The starting design was a nanobody of 121 residues, modelled against Immunity protein 53 from Pseudomonadota. The structures and the effects reported here all came from computation rather than measurement.

Target sequence: MKQFNSLSELLNNSHYLNHNEWIYTNLDLWHQNPNDCIFYYITDDYINNLNDDEVYLDDEGLEMPIAVQSLNLGSFLIIGEIAYIYDKNDKNIDKTIDEINHYREFDGFL

Starting nanobody sequence: QVQLVESGGGLVQAGGSLRLSCAASGFTISTYNAHWYRQAPGKEREWVAAINKDGDKTHYADSVKGRFTISRDNAKNTVYLQMNSLKPEDTAVYYCNVKRRDSSGLSYEYWGQGTQVTVSA

Predicted starting complex, target first:
């Protein structure tokens, strides 16, 4: 499991990650202030290799590591979608945030 | 058998209005988010408007905000674009797009064939 302390840090490292895996963050904090968010890369393989006492079920019934339970994480976007939006917006963070918000609501690109 | 069909395009004078329709057949649109895009000759396709599956949130390109209204009627399996105060710059082929993503991240997407809108000075 990997942690990124900003969206910029995540984006600068996204090419080293599996583009089919999910990124997780505190979605309430994302709506309040994206610049304060911490992002977690948690693969299905990582979760599937945990013991039964190392996982919990989130509000959607998804198995998640108990180590992150207190962070109130939700599914943010798949890495490939984040990387595509970043490149599409000429690596401009503010435009990337705006399009991420659009994509998460409407499932479509600007 | 599965398709989206746009209608309601045509020739209109600047300042006029048109209402585009996008009717789904062979599938139910109610679980899909919807978009309108447009493409003028020699230009890249651009996003125009979006409405979520529940119909309670919308988003518009700055160039059309205040003039265009996206809406949906899930009972009629149809999405609409009301276009008011039309400008020659709005001349384009308008495309309807619907998309949803399931819990596993798989996307399901349909495009219409487009309808021509021409705005004369």
């Amino acid at each position: 499991m990997k942690q990124f302390n900003s969206l910029s840090e995540l984006l600068n490292n996204s090419h080293y990650l599996n583009h089919n895996e999910w990124i997780y963050t505190n979605l309430d904090l994302w709506h309040q202030n994206p610049n304060d968010c911490i992002f977690y890369y948690i693969t299905d393989d990582y979760i599937n290799n945990l013991n039964d006492d190392e996982v919990y079920l989130d509000d959607e019934g998804l198995e998640m590591p108990i180590a992150v339970q207190s962070l109130n994480l939700g599914s943010f976007l798949i890495i490939g979608e984040i990387a595509y939006i970043y490149d599409k917006n000429d690596k401009n963070i503010d435009k990337t945030i705006d399009e991420i918000n659009h994509y998460r609501e409407f499932d479509g690109f600007l | 058998q599965v398709q989206l069909v746009e209608s309601g395009g045509g020739l209109v004078q600047a300042g006029g209005s048109l209402r585009l329709s996008c009717a789904a057949s062979g599938f139910t649109i109610s679980t899909y988010n919807a978009h309108w895009y447009r493409q003028a000759p020699g230009k890249e396709r651009e996003w125009v408007a979006a409405i979520n599956k529940d119909g309670d949130k919308t988003h518009y390109a700055d160039s059309v905000k205040g003039r265009f209204t996206i809406s949906r009627d899930n009972a009629k399996n149809t999405v609409y674009l009301q276009m008011n105060s039309l400008k020659p710059e709005d001349t384009a082929v308008y495309y309807c797009n619907v998309k949803r993503r399931d819990s596993s991240g798989l996307s399901y997407e349909y495009w219409g064939q487009g309808t021509q809108v021409t705005v004369s000075a």

Residues are numbered sequentially along each chain, not by an antibody scheme. The nanobody sat over the end of a target helix and the loop that follows it, from His102 to Leu110. The target's Phe106 lay among the nanobody's Asn33 and His35 in CDR1 and Ala50, Asn52, Lys57 and His59 in CDR2. Asn33 also hydrogen-bonded to the target's Asp107 and His59 to its His102, while its Glu105 took a hydrogen bond from Asn52 and a salt bridge from Lys57.

From the framework, Tyr37 bonded to the backbone of the target's Phe109, and Trp47 rested against its His102 and Leu110. In CDR3, Lys99 bonded to the backbone of the target's Asp107, and Arg101 paired with its Glu81. Each mutant carried one replacement in the nanobody and was compared with the template, meaning the best design up to that point.

With Ala50→Thr, predicted binding weakened greatly. The alanine's methyl group had rested against the target's Phe106, and the mutant could not be placed on the target with confidence. Threonine branches next to the backbone, and the likely difficulty was a lack of room beside the ring.

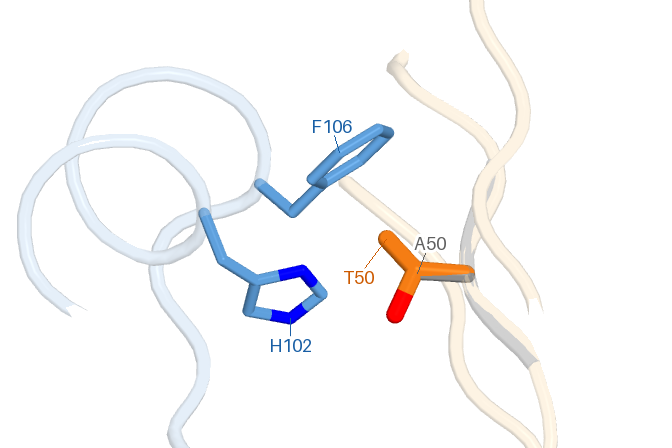
Ala50→Thr laid onto the template's pose near the target's His102 and Phe106, with the old side chain in gray, the new one in orange and target residues in blue. These views use one predicted model apiece and draw its polar contacts as dashes; some don't hold up in repeat predictions, and the text doesn't count them.

As a variant of the template, Ala50→Ile was predicted to be a far weaker binder, again with no reliable bound arrangement. A hydrocarbon side chain would ordinarily suit a phenylalanine neighbour, so this result pointed to bulk, more than threonine's polarity, as the obstacle.

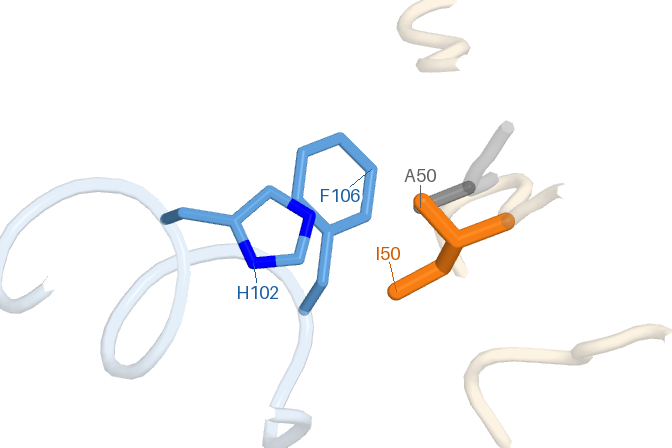
Ala50→Ile with the target's His102 and Phe106.

In the presence of Asn33→Lys, modelled binding appeared sharply diminished. The asparagine had lain against the target's Phe106 and bonded to Asp107, whereas the mutant's position on the target was uncertain. Lysine could in principle pair with the aspartate, but it was probably too long for this site.

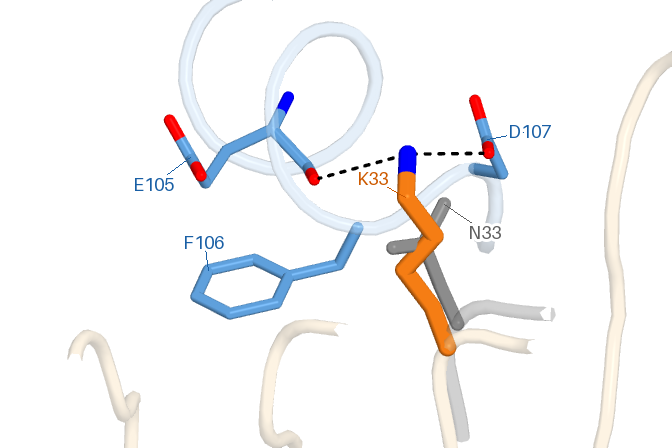
Asn33→Lys with the target's Glu105, Phe106 and Asp107.

Asn52→Ala was evaluated next, and the prediction was unfavorable. Alanine kept the contact with the target's Phe106 but had no polar group to continue the hydrogen bond to Glu105. That bond seemed to be a useful part of CDR2's hold on the helix.

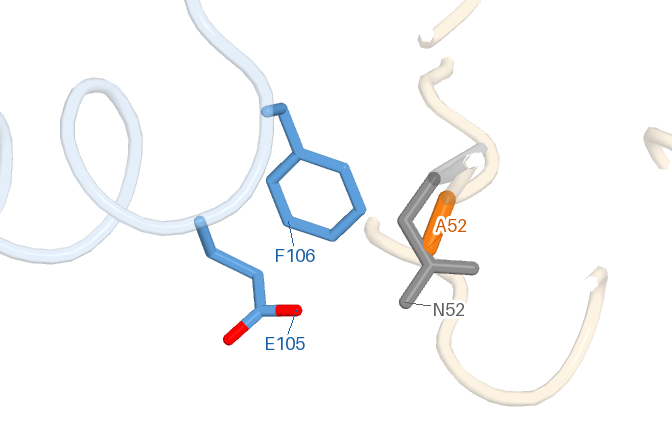
Asn52→Ala with the target's Glu105 and Phe106.

With Arg101→Pro, computed binding declined. The salt bridge to the target's Glu81 gave way to simple packing against Asp107, and the nanobody's Lys99 lost its bond to the Asp107 backbone. Proline both removes the charge and constrains the loop, and either change could have been responsible.

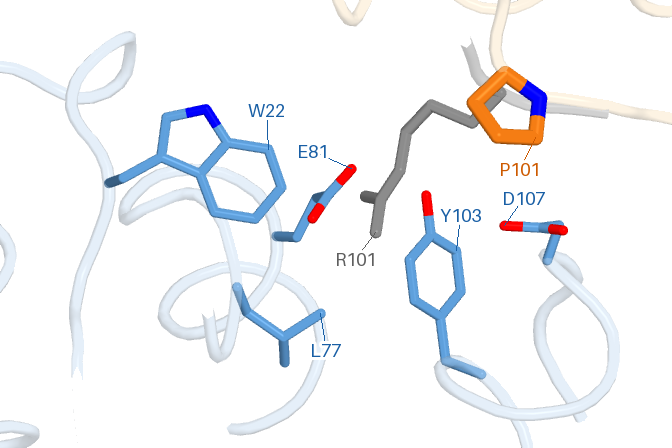
Arg101→Pro with the target's Trp22, Leu77, Glu81, Tyr103 and Asp107.

The Asn52→Met mutant was expected to be a much weaker binder than the template, and it yielded no trustworthy model of the complex. Like alanine, methionine cannot donate a hydrogen bond to the target's Glu105. Its greater length may also have crowded Phe106, which would account for the heavier penalty.

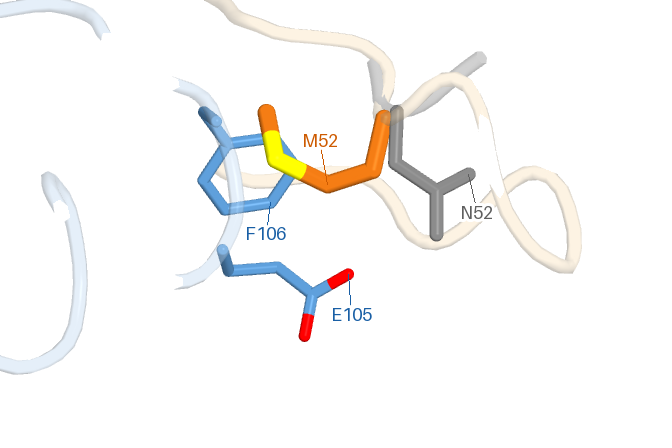
Asn52→Met laid onto the template's pose beside the target's Glu105 and Phe106.

In the presence of Arg100→Tyr, predicted binding appeared unaffected, and the template was retained. This CDR3 arginine had only grazed the target's Asp107, and the tyrosine made no lasting contact. Despite the nearby acid, the positive charge seemed to contribute little.

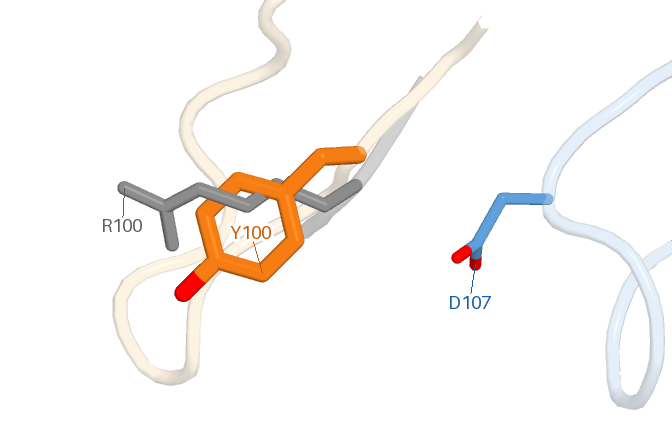
Arg100→Tyr with the target's Asp107.

For Asp102→His in CDR3, the computed effect was unfavorable. The aspartate had no persistent partner on the target, and the histidine merely brushed the target's Trp22. The contacts did not explain the decline, although an effect on the shape of the loop was possible.

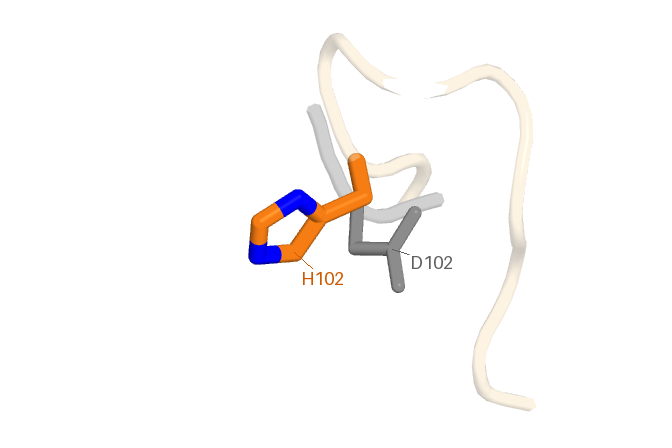
Asp102→His, with no target residue close enough to be drawn.

With Arg100→Lys, modelled binding held steady, and the replacement was not carried forward. Lysine preserved both the charge and the marginal contact with the target's Asp107, as befitted a position at the edge of the interface.

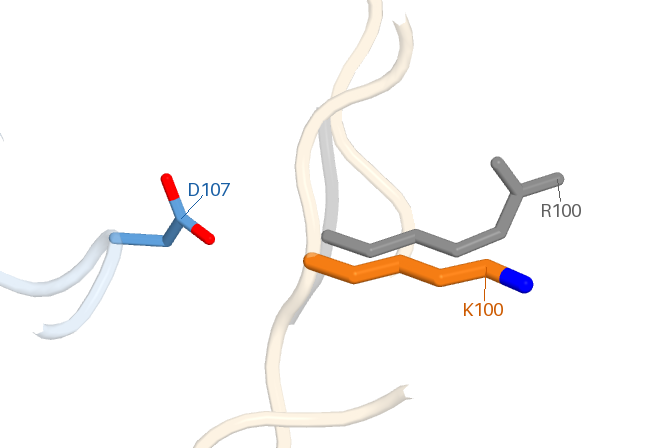
Arg100→Lys with the target's Asp107.

As a variant of the template, Asn33→Ser was a stronger predicted binder, and it became the new template. Serine kept the packing on the target's Phe106 and the hydrogen bond to Asp107, and it added a bond to the Phe106 backbone.

The CDR3 contacts changed as well. Arg101 left the target's Glu81 to form a salt bridge with Asp107 and a hydrogen bond to the Tyr103 backbone, while Lys99 gave up its bond to the Asp107 backbone. A smaller residue at position 33 may have let the nanobody settle more closely around this turn of the target, so the gain could not be assigned to serine's new bond alone.

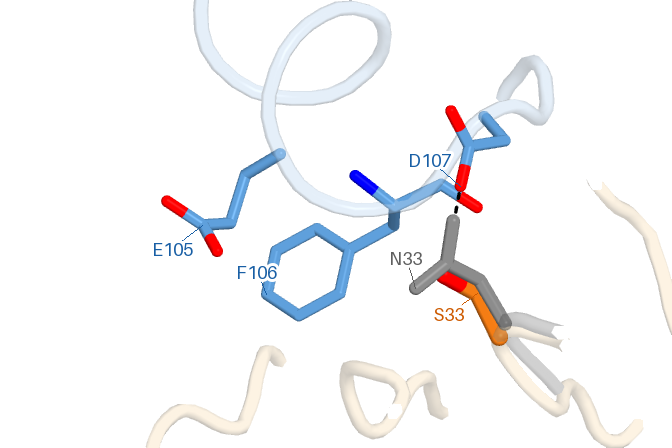
Asn33→Ser with the target's Glu105, Phe106 and Asp107.

When Arg100→Lys was introduced into the serine-bearing template, computed binding appeared unchanged. Both side chains made only glancing contact with the target's Asp107. The shift in the neighbouring contacts had apparently given position 100 no larger role, and arginine stayed.

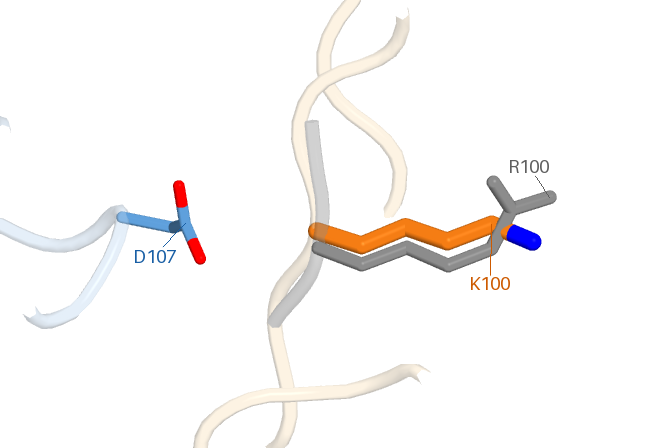
Arg100→Lys in the Ser33 template, with the target's Asp107.

Lys99→Ala received a favorable prediction and was carried forward alongside Ser33. The lysine had packed against the target's Asp107 and Gly108, whereas alanine touched only Asp107, and Arg101 also lost its packing on that residue. The contacts alone therefore did not account for the gain. One reading is that the lysine, already without its hydrogen bond, cost more to confine at the interface than its packing returned.

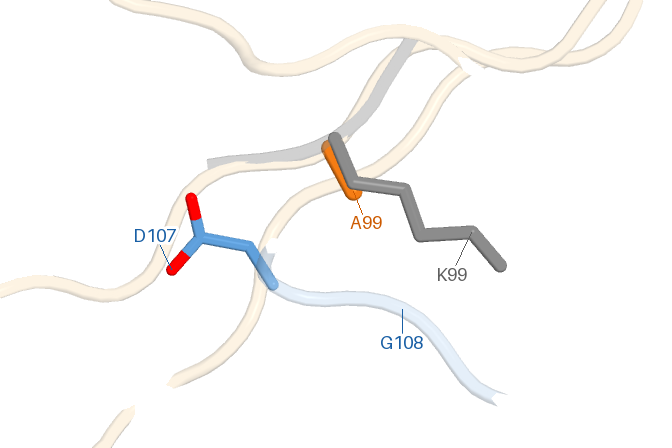
Lys99→Ala with the target's Asp107 and Gly108.

With Ala50→Arg, predicted binding fell steeply, and no dependable pose emerged. A long, charged side chain had taken the place of the methyl group against the target's Phe106. Although the target carries acidic residues nearby, the site seemed no more able to take a large residue than it had been in the starting design.

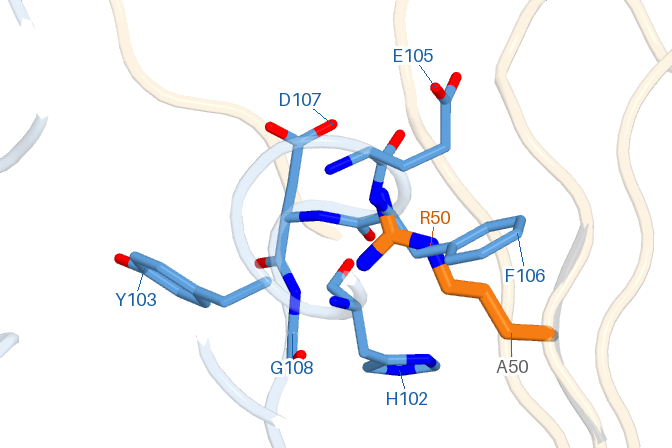
Ala50→Arg laid onto the template's pose among the target's His102, Tyr103, Glu105, Phe106, Asp107 and Gly108.

The His35→Leu mutant was modelled as about as effective a binder as the template, and it was not adopted. In this template, the histidine bonded to the target's His102 and packed on Phe106 and Gly108, while leucine kept only the Gly108 contact. The lost interactions were presumably either minor or offset by the easier burial of a nonpolar side chain.

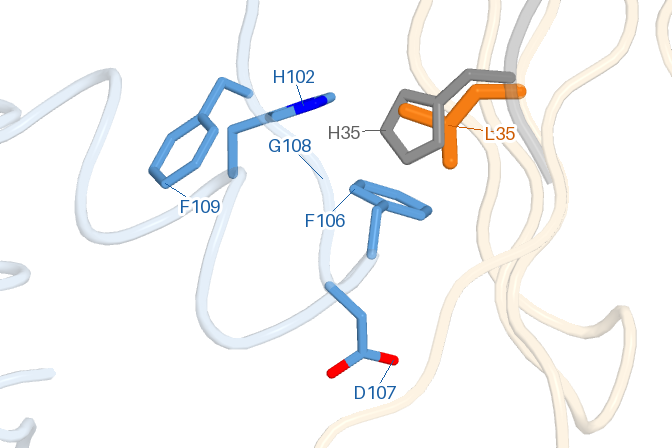
His35→Leu with the target's His102, Phe106, Asp107, Gly108 and Phe109.

In the presence of Ser104→Lys, binding appeared unaffected in the prediction, so serine remained. This CDR3 residue had skimmed the target's Trp22 and Ile78, and lysine extended that faint contact to Leu62. These largely nonpolar neighbours offered no partner for a positive charge, and the added reach seemed to bring nothing.

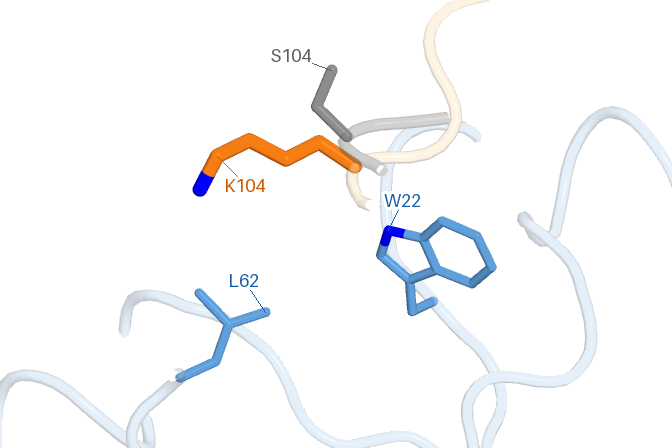
Ser104→Lys with the target's Trp22 and Leu62.

Ser33→Gly was evaluated against the template, and the computed effect was neutral, which left Ser33 in place. Glycine lost the hydrogen bonds to the target's Phe106 backbone and Asp107, and it made only light contact with either. Ala99 also ceased to pack on Asp107, and Arg101 lost its bond to the Tyr103 backbone. That these losses were tolerated suggested that small size mattered more than the hydroxyl at position 33, in keeping with the poorer predictions for asparagine and lysine.

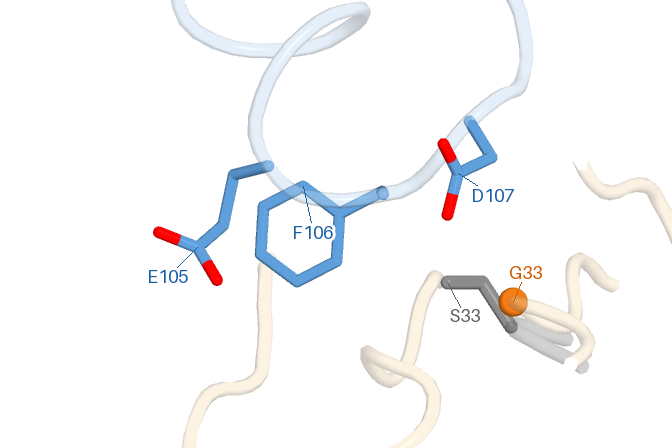
Ser33→Gly with the target's Glu105, Phe106 and Asp107.

With Ala50→Val, modelled binding weakened markedly. Valine packed on the target's His102 as well as Phe106, and Arg101 gained packing and a backbone hydrogen bond with Asp107. However, Ser33 lost both its bond to Asp107 and its packing there, and Asn52 lost its bond to Glu105. The extra methyl groups appeared to have pushed the neighbouring residues away from their partners, so that more contact at one position came with a poorer fit overall.

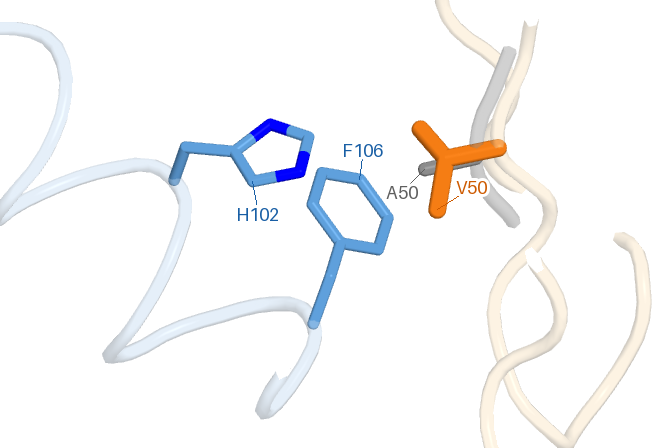
Ala50→Val with the target's His102 and Phe106.

As a variant of the template, Ser103→Asn was predicted to bind about equally well, and it was not kept. Both small polar residues lay at the fringe of the target's Trp22, so the exchange in CDR3 altered little.

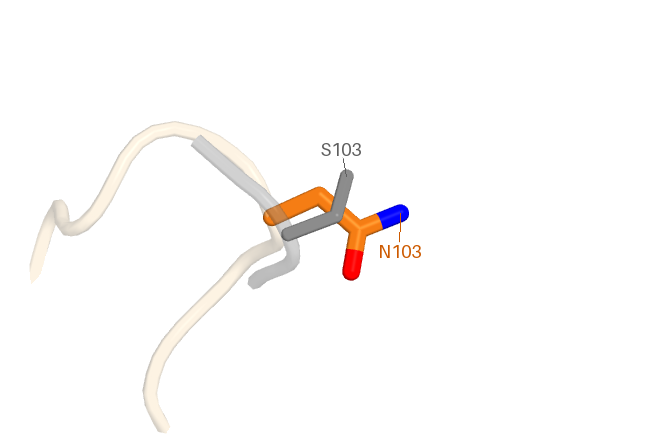
Ser103→Asn, with no target residue close enough to be drawn.

The best design overall was Asn33→Ser + Lys99→Ala. It was predicted to bind far better than the starting nanobody, and its interface was modelled with confidence.

Final nanobody sequence: QVQLVESGGGLVQAGGSLRLSCAASGFTISTYSAHWYRQAPGKEREWVAAINKDGDKTHYADSVKGRFTISRDNAKNTVYLQMNSLKPEDTAVYYCNVARRDSSGLSYEYWGQGTQVTVSA

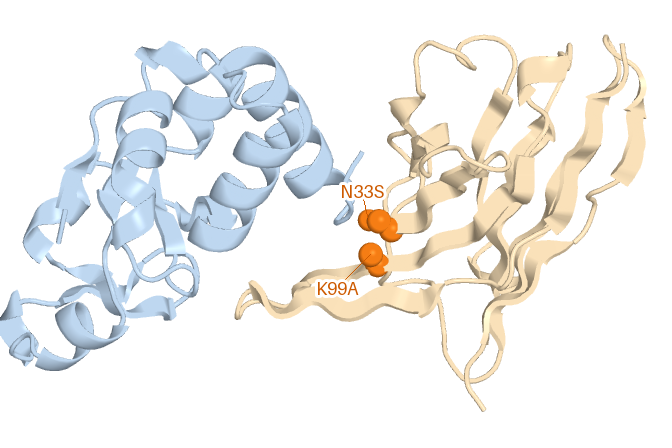
The whole final complex, with the target in pale blue, the nanobody in pale orange and the side chains that differ from the start as orange spheres.

Taken together, the predictions favored a close, uncrowded fit around the target's Phe106, with polar partners for Glu105 and Asp107 on either side. In the nanobody, this meant alanine at 50, a very small residue such as serine or glycine at 33, and a compact hydrogen-bond donor, asparagine, at 52. Alanine was preferred to lysine at 99. Arginine was preferred to proline at 101, where it finally paired with the target's Asp107 and bonded to the backbone of its Tyr103 and Arg104.

The nanobody's Tyr37, Trp47, Lys57 and His59 kept their aromatic, charged and hydrogen-bonding contacts, and its Ser107 bonded to the target's Tyr103 in the final model, but none of these was varied. Nanobody positions 35, 100, 103 and 104 tolerated the replacements tried without gaining from them. The predictions disfavored histidine in place of the nanobody's Asp102 and the loss of the polar group at 52. They disfavored most strongly any added bulk beside the target's Phe106, whether lysine at 33, methionine at 52 or any of the larger residues tried at 50.